A nanobody against a histidine kinase

The binder covered a patch of beta strands, with adjoining loops and a helical edge, on a histidine kinase from Pseudomonadota. All structures and outcomes here were computed rather than measured, and real binding may differ.

Target sequence, possibly a single domain: MNVFYLFFGDFIARKVRANVEQTRIQACFDYDSIHVCIYYLVENAAKYTRSNSDFSVSVSQSPDGLVDIRFVMESLAVKPEEQDLIFEEGFSGSNAIDAKLNGAGLGLYLARSMARINYGNLNVLAGPPFRYSQYARNTFVLTLPGK

Starting nanobody: QVQLVESGGGLVQAGGSLRLSCAASGRTSSIERMGWFRQAQGKEREFVATILFSGDITYYTNSVKGRFTISRDDATNTVYLQMNSLKPEDTAIYYCAAVALDSPSGGGGGKIYDYWGQGTQVTVSS

This is the structural model for those sequences.
């Protein structure tokens, strides 16, 4: 947990207010690959996050013993039909393309790949766009086995 | 909303096999994972097995590893629990459950299984 605070410092200082939950919940993962997963997830967030918005990280454990790390942000809306596609190699969301913010389409693909080699997954819950806005409340969920 | 309907329960002799099915209907595109829980008489409901829809990654409680297999058919939104080498200790009501990312608690409640079937009885006689 303490490593997440160090990693987020540089990214979050770009005018996104961070709120990271402290927890004693334990997960089973390889540190280096999950560090890469979170790096690409947060880099993607910094690219698409609304200026002067909140970013929060919370942790919970389900009855099946799986651990979920939720990254809640205000970022470019993700169309419902694109929610799984944004994790595919080379895919960029249509709103990112329209805003000319798209890259090679690899960041979220790599993030999900790192989650999966840890026997977990990475998903997004895309909120509806805010009224008169290209932004929405998006939640990225990193799922890992618990200890 | 998601509706879950279990089937395949029944009475079987120890050492036998059963296959449980859980058909999901409604807003199934948001389902992130489905699993099976069981509750024996007088005991707390316990986790049995789950499958993550992305990648079909499976998890099992220790007492069923090697005997139970969870699988799914993404064309029909149906999840199966193949139960082999059944023991009297496996006797319980088996519940299908789902986690959906757009559930009422999904945005704020973590990975809570929000959707449950009505359960199917599995009885293993000695």
């Amino acid at each position: 947990m303490n490593v997440f605070y160090l990693f987020f410092g540089d990214f979050i200082a770009r005018k996104v207010r961070a709120n990271v939950e402290q927890t004693r919940i334990q997960a089973c993962f390889d540190y280096d690959s999950i560090h890469v997963c979170i790096y690409y997830l947060v880099e993607n967030a910094a690219k698409y996050t609304r200026s002067n918005s909140d970013f929060s990280v919370s942790v919970s454990q389900s009855p099946d013993g799986l651990v979920d790390i939720r990254f809640v942000m205000e970022s470019l809306a993700v169309k419902p039909e694109e929610q799984d596609l944004i994790f595919e190699e080379g895919f960029s969301g249509s709103n990112a393309i329209d805003a000319k913010l798209n890259g090679a389409g690899l960041g979220l693909y790599l993030a999900r790949s790192m989650a999966r080699i840890n026997y977990g997954n990475l998903n997004v819950l895309a909120g509806p766009p805010f009224r008169y806005s290209q932004y929405a409340r998006n939640t990225f969920v990193l799922t890992l086995p618990g200890k | 909303q998601v509706q879950l309907v279990e089937s395949g329960g029944g009475l079987v002799q120890a050492g036998g096999s059963l296959r449980l099915s859980c058909a999901a209907s409604g807003r199934t595109s948001s389902i992130e994972r489905m699993g099976w829980f069981r509750q024996a008489q007088g005991k707390e409901r316990e986790f049995v097995a789950t499958i993550l829809f992305s990648g079909d990654i499976t998890y099992y409680t220790n007492s069923v590893k090697g005997r139970f297999t969870i699988s799914r058919d993404d064309a029909t939104n149906t999840v199966y629990l193949q139960m082999n080498s059944l023991k009297p200790e496996d006797t319980a009501i088996y519940y299908c459950a789902a986690v959906a990312l757009d559930s009422p608690s999904g945005g704020g409640g973590g990975k809570i299984y929000d959707y449950w079937g009505q359960g199917t009885q599995v009885t293993v006689s000695s």

Numbering runs sequentially along each chain, and CDR1 to CDR3 are the nanobody's binding loops. Each trial was compared with the baseline, the best design up to that point.

1. With Y59->F + L101->M, predicted binding deteriorated. In the binder, Y59 of CDR2 had rested against target L66 and P145 and hydrogen-bonded to the Y119 backbone, while L101 of CDR3 lay against target N123 and L125. Phenylalanine lacks tyrosine's hydroxyl, which may have mattered, but the variant could not be placed reliably and either change could have been responsible.

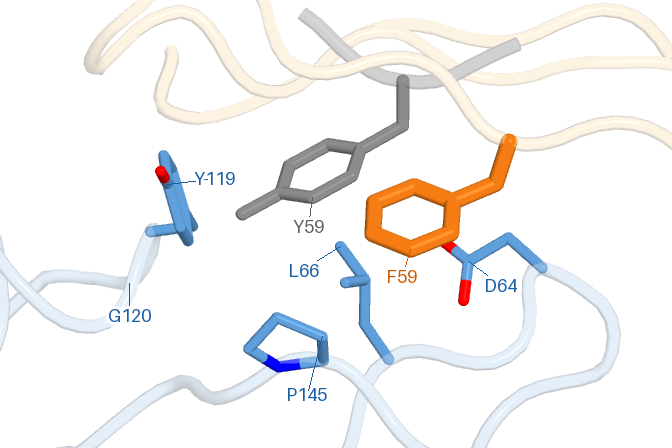
Y59->F near target L66, Y119 and P145, with the old side chain gray, the new one orange and target residues blue. Dashes in these pictures mark polar contacts in a single prediction; the discussion ignores those that don't recur across predictions.

2. Set against the baseline, S54->D + K111->E was inferior in predicted binding. Binder S54 in CDR2 had hydrogen-bonded to target R116 and N121, while K111 in CDR3 only grazed target S60, S62 and P63. An acid near an arginine looks attractive, yet no dependable complex emerged to support that pairing.

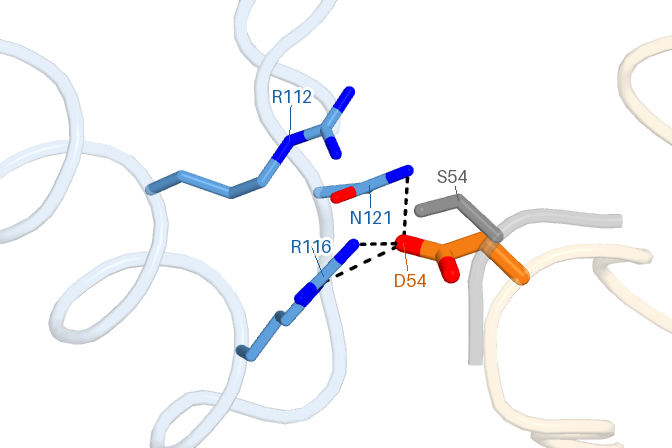
S54->D near target R112, R116 and N121.

3. S54->D + G107->R rendered the nanobody a weaker predicted binder. Its G107, in CDR3, had no steady target contact to lose, and the variant's placement was uncertain. Aspartate at 54 was common to this loss and the previous one, which cast suspicion on it without isolating it.

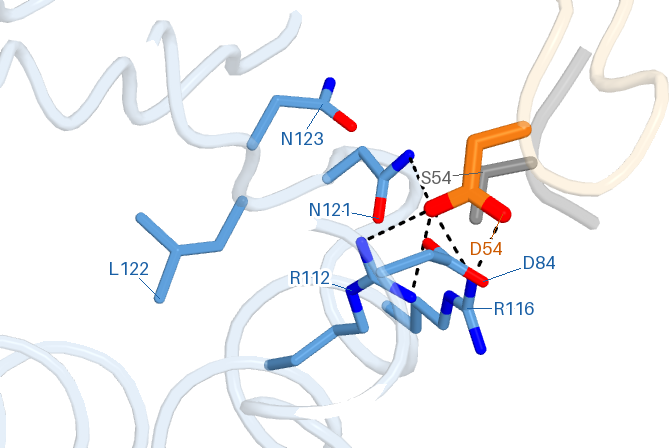
S54->D near target D84, R116, N121 and N123.

4. S54->N was flagged for a predicted loss of affinity. This lone change put a larger amide where serine had bonded to target R116 and N121, and left no reliable binding arrangement. In this background, being polar was apparently not enough.

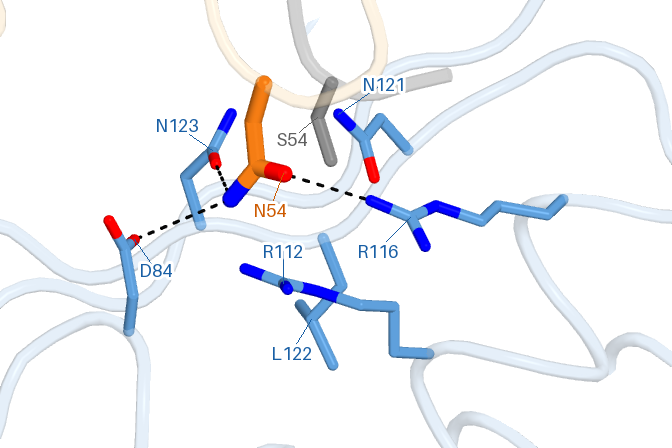
S54->N near target R116, N121 and N123.

5. With R33->W + Y59->D, modelled binding declined. Binder R33 in CDR1 had formed salt bridges with target D64 and D68, hydrogen-bonded to S62 and leaned on L66. Tryptophan cannot supply that positive charge, and aspartate at 59 removed the ring beside target L66. Either could explain the loss, though the new contacts were unresolved.

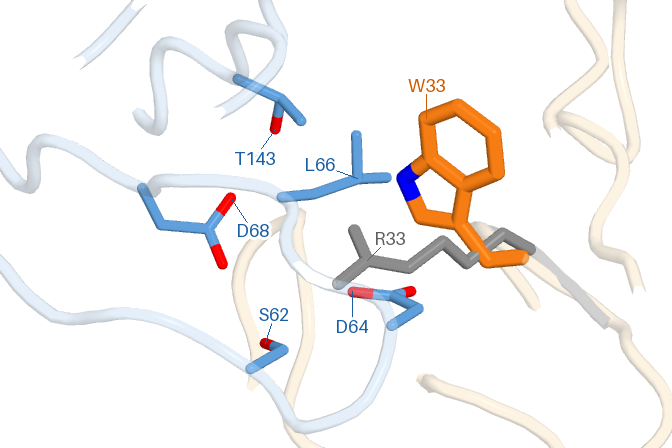
R33->W, laid onto the earlier design's pose, near target S62, D64 and D68.

6. The Y59->L + K111->R variant fell below the baseline in predicted binding. Arginine kept the charge at lightly engaged binder position 111, whereas leucine could not reproduce tyrosine's bond to the target Y119 backbone. That made position 59 the likelier cause, although no trustworthy structure confirmed it.

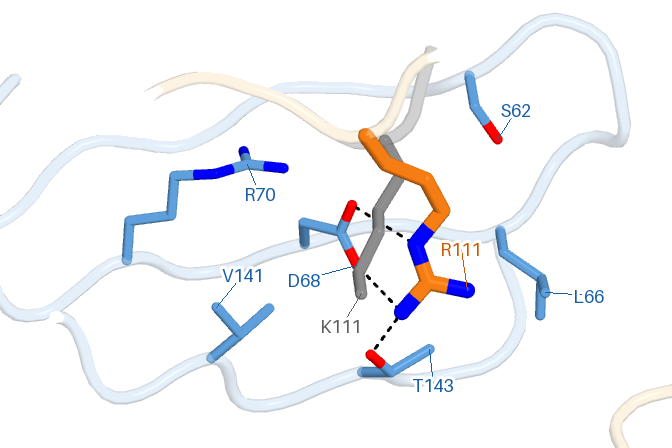
K111->R with target S62, D68 and R70.

7. I112->A made the nanobody a stronger predicted binder. This CDR3 position only brushed target S62, both before and after. Elsewhere, binder S54 exchanged its hydrogen bond to target R116 for one to R112, and its backbone gained a bond to target N121. The smaller side chain may have let the binder settle differently. A112 entered the baseline.

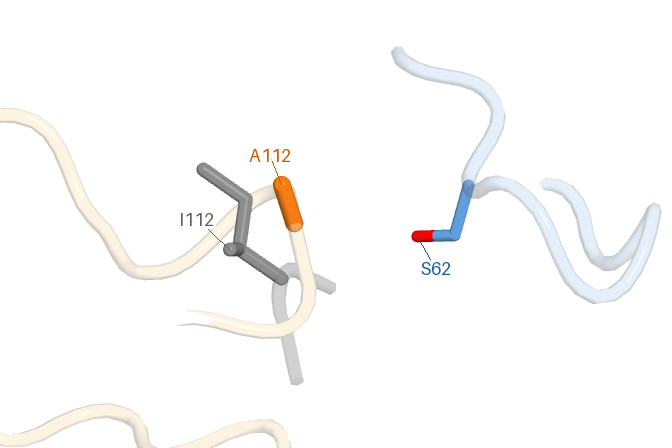
I112->A beside target S62.

8. Y59->L + G107->D was flagged for a large predicted loss of affinity. Binder Y59 had lain against target L66 and Y119, bonding to the latter's backbone, and G107 had skimmed target R137. The variant had no dependable placement. Losing tyrosine again coincided with a setback, but replacing a flexible glycine with an acid could also have contributed.

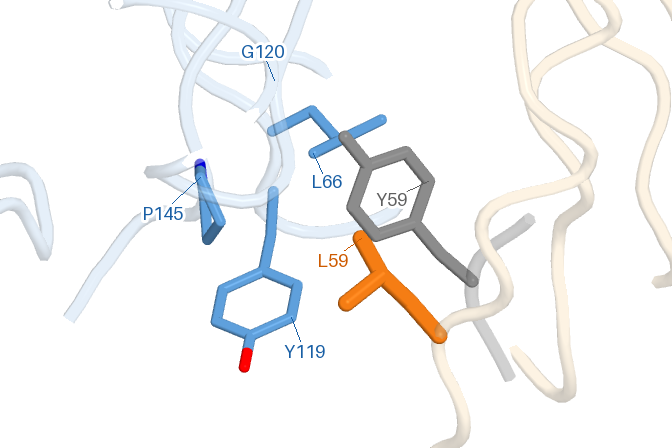
Y59->L near target L66, Y119 and P145.

9. With E32->F + S54->N, predicted binding improved. Binder E32 in CDR1 had hydrogen-bonded to target T143 but sat near the similarly charged D68; F32 instead lay against target N123 and V141. Binder N54 gave up serine's bond to target R112, bonded to N123, and held R116 and N121 through its backbone. Binder L52, F53 and L101 gained contacts with target G120, N121 and N123, respectively. Since asparagine alone had hurt an earlier baseline, relief of charge repulsion was a plausible but unproven explanation. Both changes were kept.

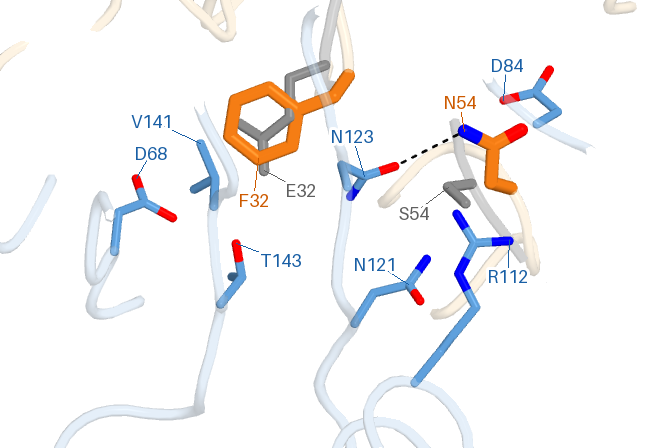
E32->F + S54->N near target D68, N121, N123 and V141.

10. The S105->G variant was about level with the baseline in predicted binding. Neither residue at this CDR3 position touched the target steadily, so there was probably little to gain or lose. The baseline retained serine.

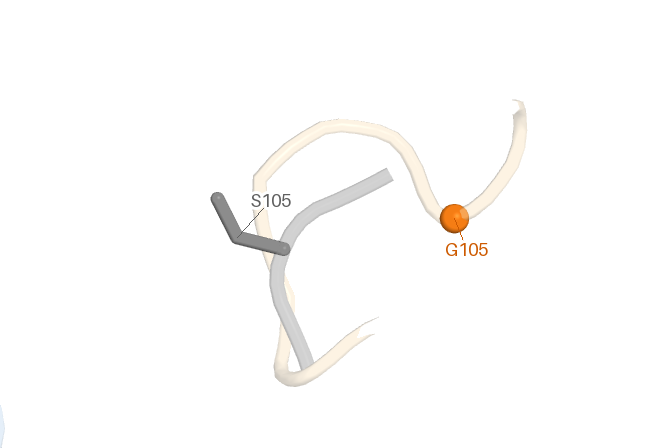
S105->G, with the old binder laid onto the new pose and no target residue close enough to draw.

11. L52->V + F53->V weakened predicted binding. In CDR2, L52 had nestled against target G120 and T143, and the F53 backbone had bonded to target N121. Both valines made only glancing contact. Binder N54 and L101 also lost contacts with target N123, and binder D102 with target L125. The shorter, beta-branched side chains seemingly loosened the surrounding interface.

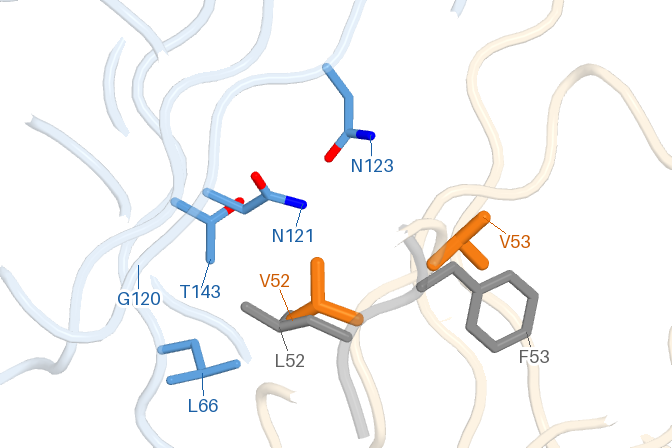
L52->V + F53->V near target G120, N121, N123 and T143.

12. F32->Y + N54->W was flagged for a steep drop in predicted affinity. The changes added a hydroxyl to the ring beside target N123 and V141, and put a bulky indole where asparagine had bonded to N123. Crowding was possible at either site, but the variant's position was too uncertain to tell.

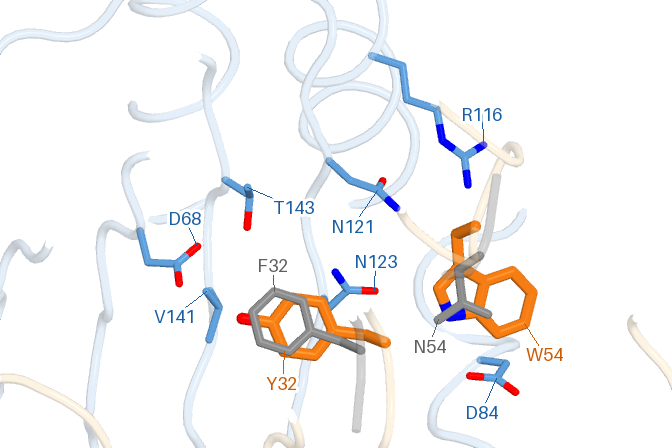
F32->Y + N54->W near target D68, D84, N123 and V141.

13. With L52->A + G108->N, computed binding deteriorated. Alanine lost leucine's contacts with target G120 and T143, whereas CDR3 position 108 kept its backbone bond to target E21. A new contact between binder Y113 and target P63 did not make up the difference. As with valine, the result suggested that position 52 needed leucine's reach.

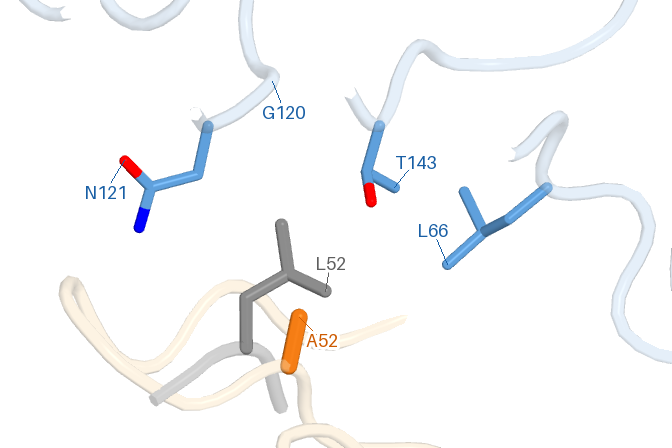
L52->A near target G120 and T143.

14. Set against the baseline, R33->I + G109->P was far inferior in predicted binding. Isoleucine could not preserve arginine's salt bridges to target D64 and D68. Proline may also have constrained CDR3 where glycine had lightly touched target V59 and S60. No reliable complex emerged, and the two effects could not be separated.

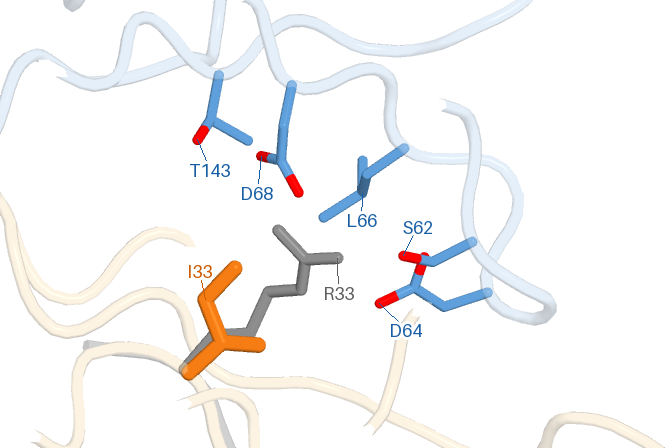
R33->I, laid onto the earlier design's pose, near target S62, D64 and D68.

15. F32->N + N54->Q rendered the nanobody a much stronger predicted binder. Its N32 traded the ring's contacts with target N123 and V141 for hydrogen bonds to D68 and T143. The longer Q54 reached and hydrogen-bonded to target D84, rested against N123 instead of bonding to it, and kept the backbone bonds to R116 and N121. Binder S30, F53 and I57 gained contacts with target L125, N123 and N121, respectively. Neutral amides of suitable length seemed to match the target's acids, though neither change could be credited alone. Both entered the baseline.

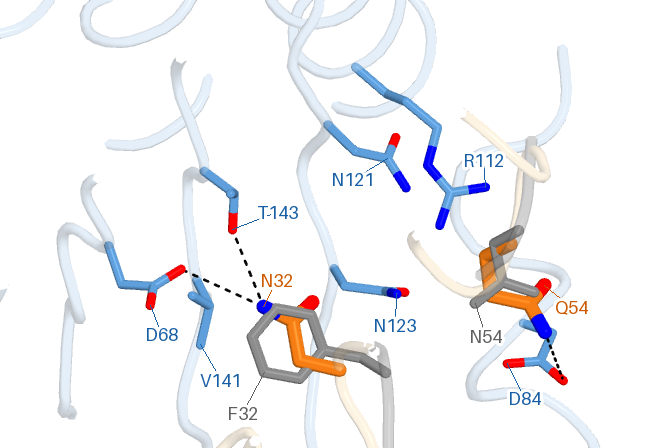
F32->N + N54->Q near target D68, D84, N123 and T143.

16. A100->S + G108->K was flagged for a large loss of predicted affinity. The CDR3 backbone lost its bonds from position 100 to target R70 and from 108 to target E21, leaving faint contacts with R70 and S60. Binder N32 also lost its bonds to target D68 and T143, and binder S30 its contact with target L125, suggesting that the disturbance spread to CDR1.

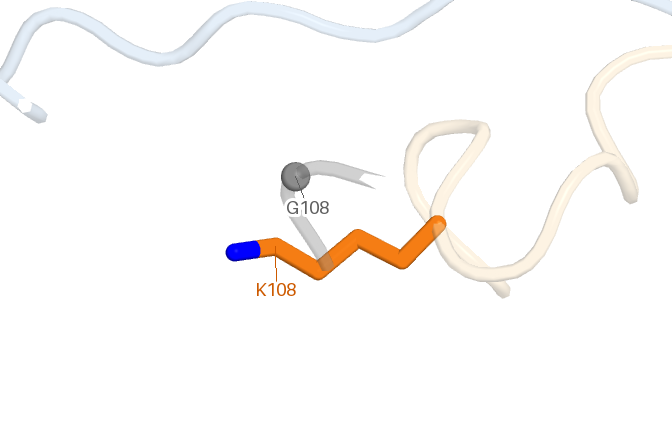
G108->K, with the old binder laid onto the new pose and no target residue close enough to draw.

The best design came from trial 15 and carried E32->N + S54->Q + I112->A relative to the start, which it far surpassed in predicted binding.

Final sequence: QVQLVESGGGLVQAGGSLRLSCAASGRTSSINRMGWFRQAQGKEREFVATILFQGDITYYTNSVKGRFTISRDDATNTVYLQMNSLKPEDTAIYYCAAVALDSPSGGGGGKAYDYWGQGTQVTVSS

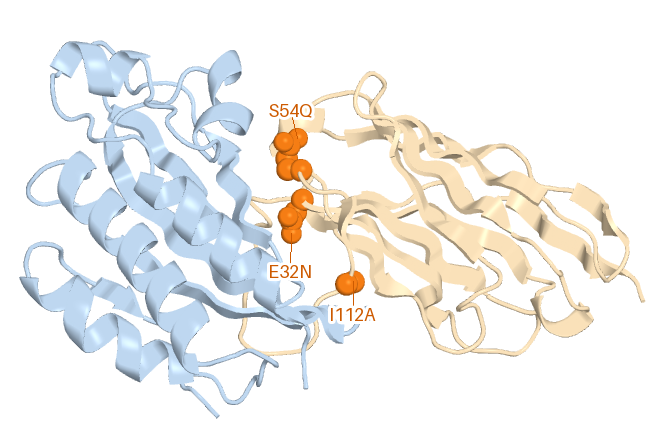
The final complex, with the target pale blue, the binder pale orange and side chains that differ from the start as orange spheres.

Against this target, the predictions favored a binder that complemented its acids: positive R33 for target D64 and D68, a short neutral amide at 32 for target D68 and T143, and a longer amide at 54 for target D84. They also favored leucine at 52 against target G120 and T143, tyrosine at 59 for target L66 and the Y119 backbone, and a small alanine at 112. Binder F37, F47 and Y113 covered the target's P63 and D64 loop but were never varied, while L101 lay across target N123, L125 and V141.

The predictions disfavored an acid at binder position 32 or 54, tryptophan at 54, shorter side chains at 52 and 53, replacement of R33 or Y59, and changes that broke the backbone bonds of A100 and G108. Most of these preferences came from paired changes, so they were less certain for single positions than for the combinations tried.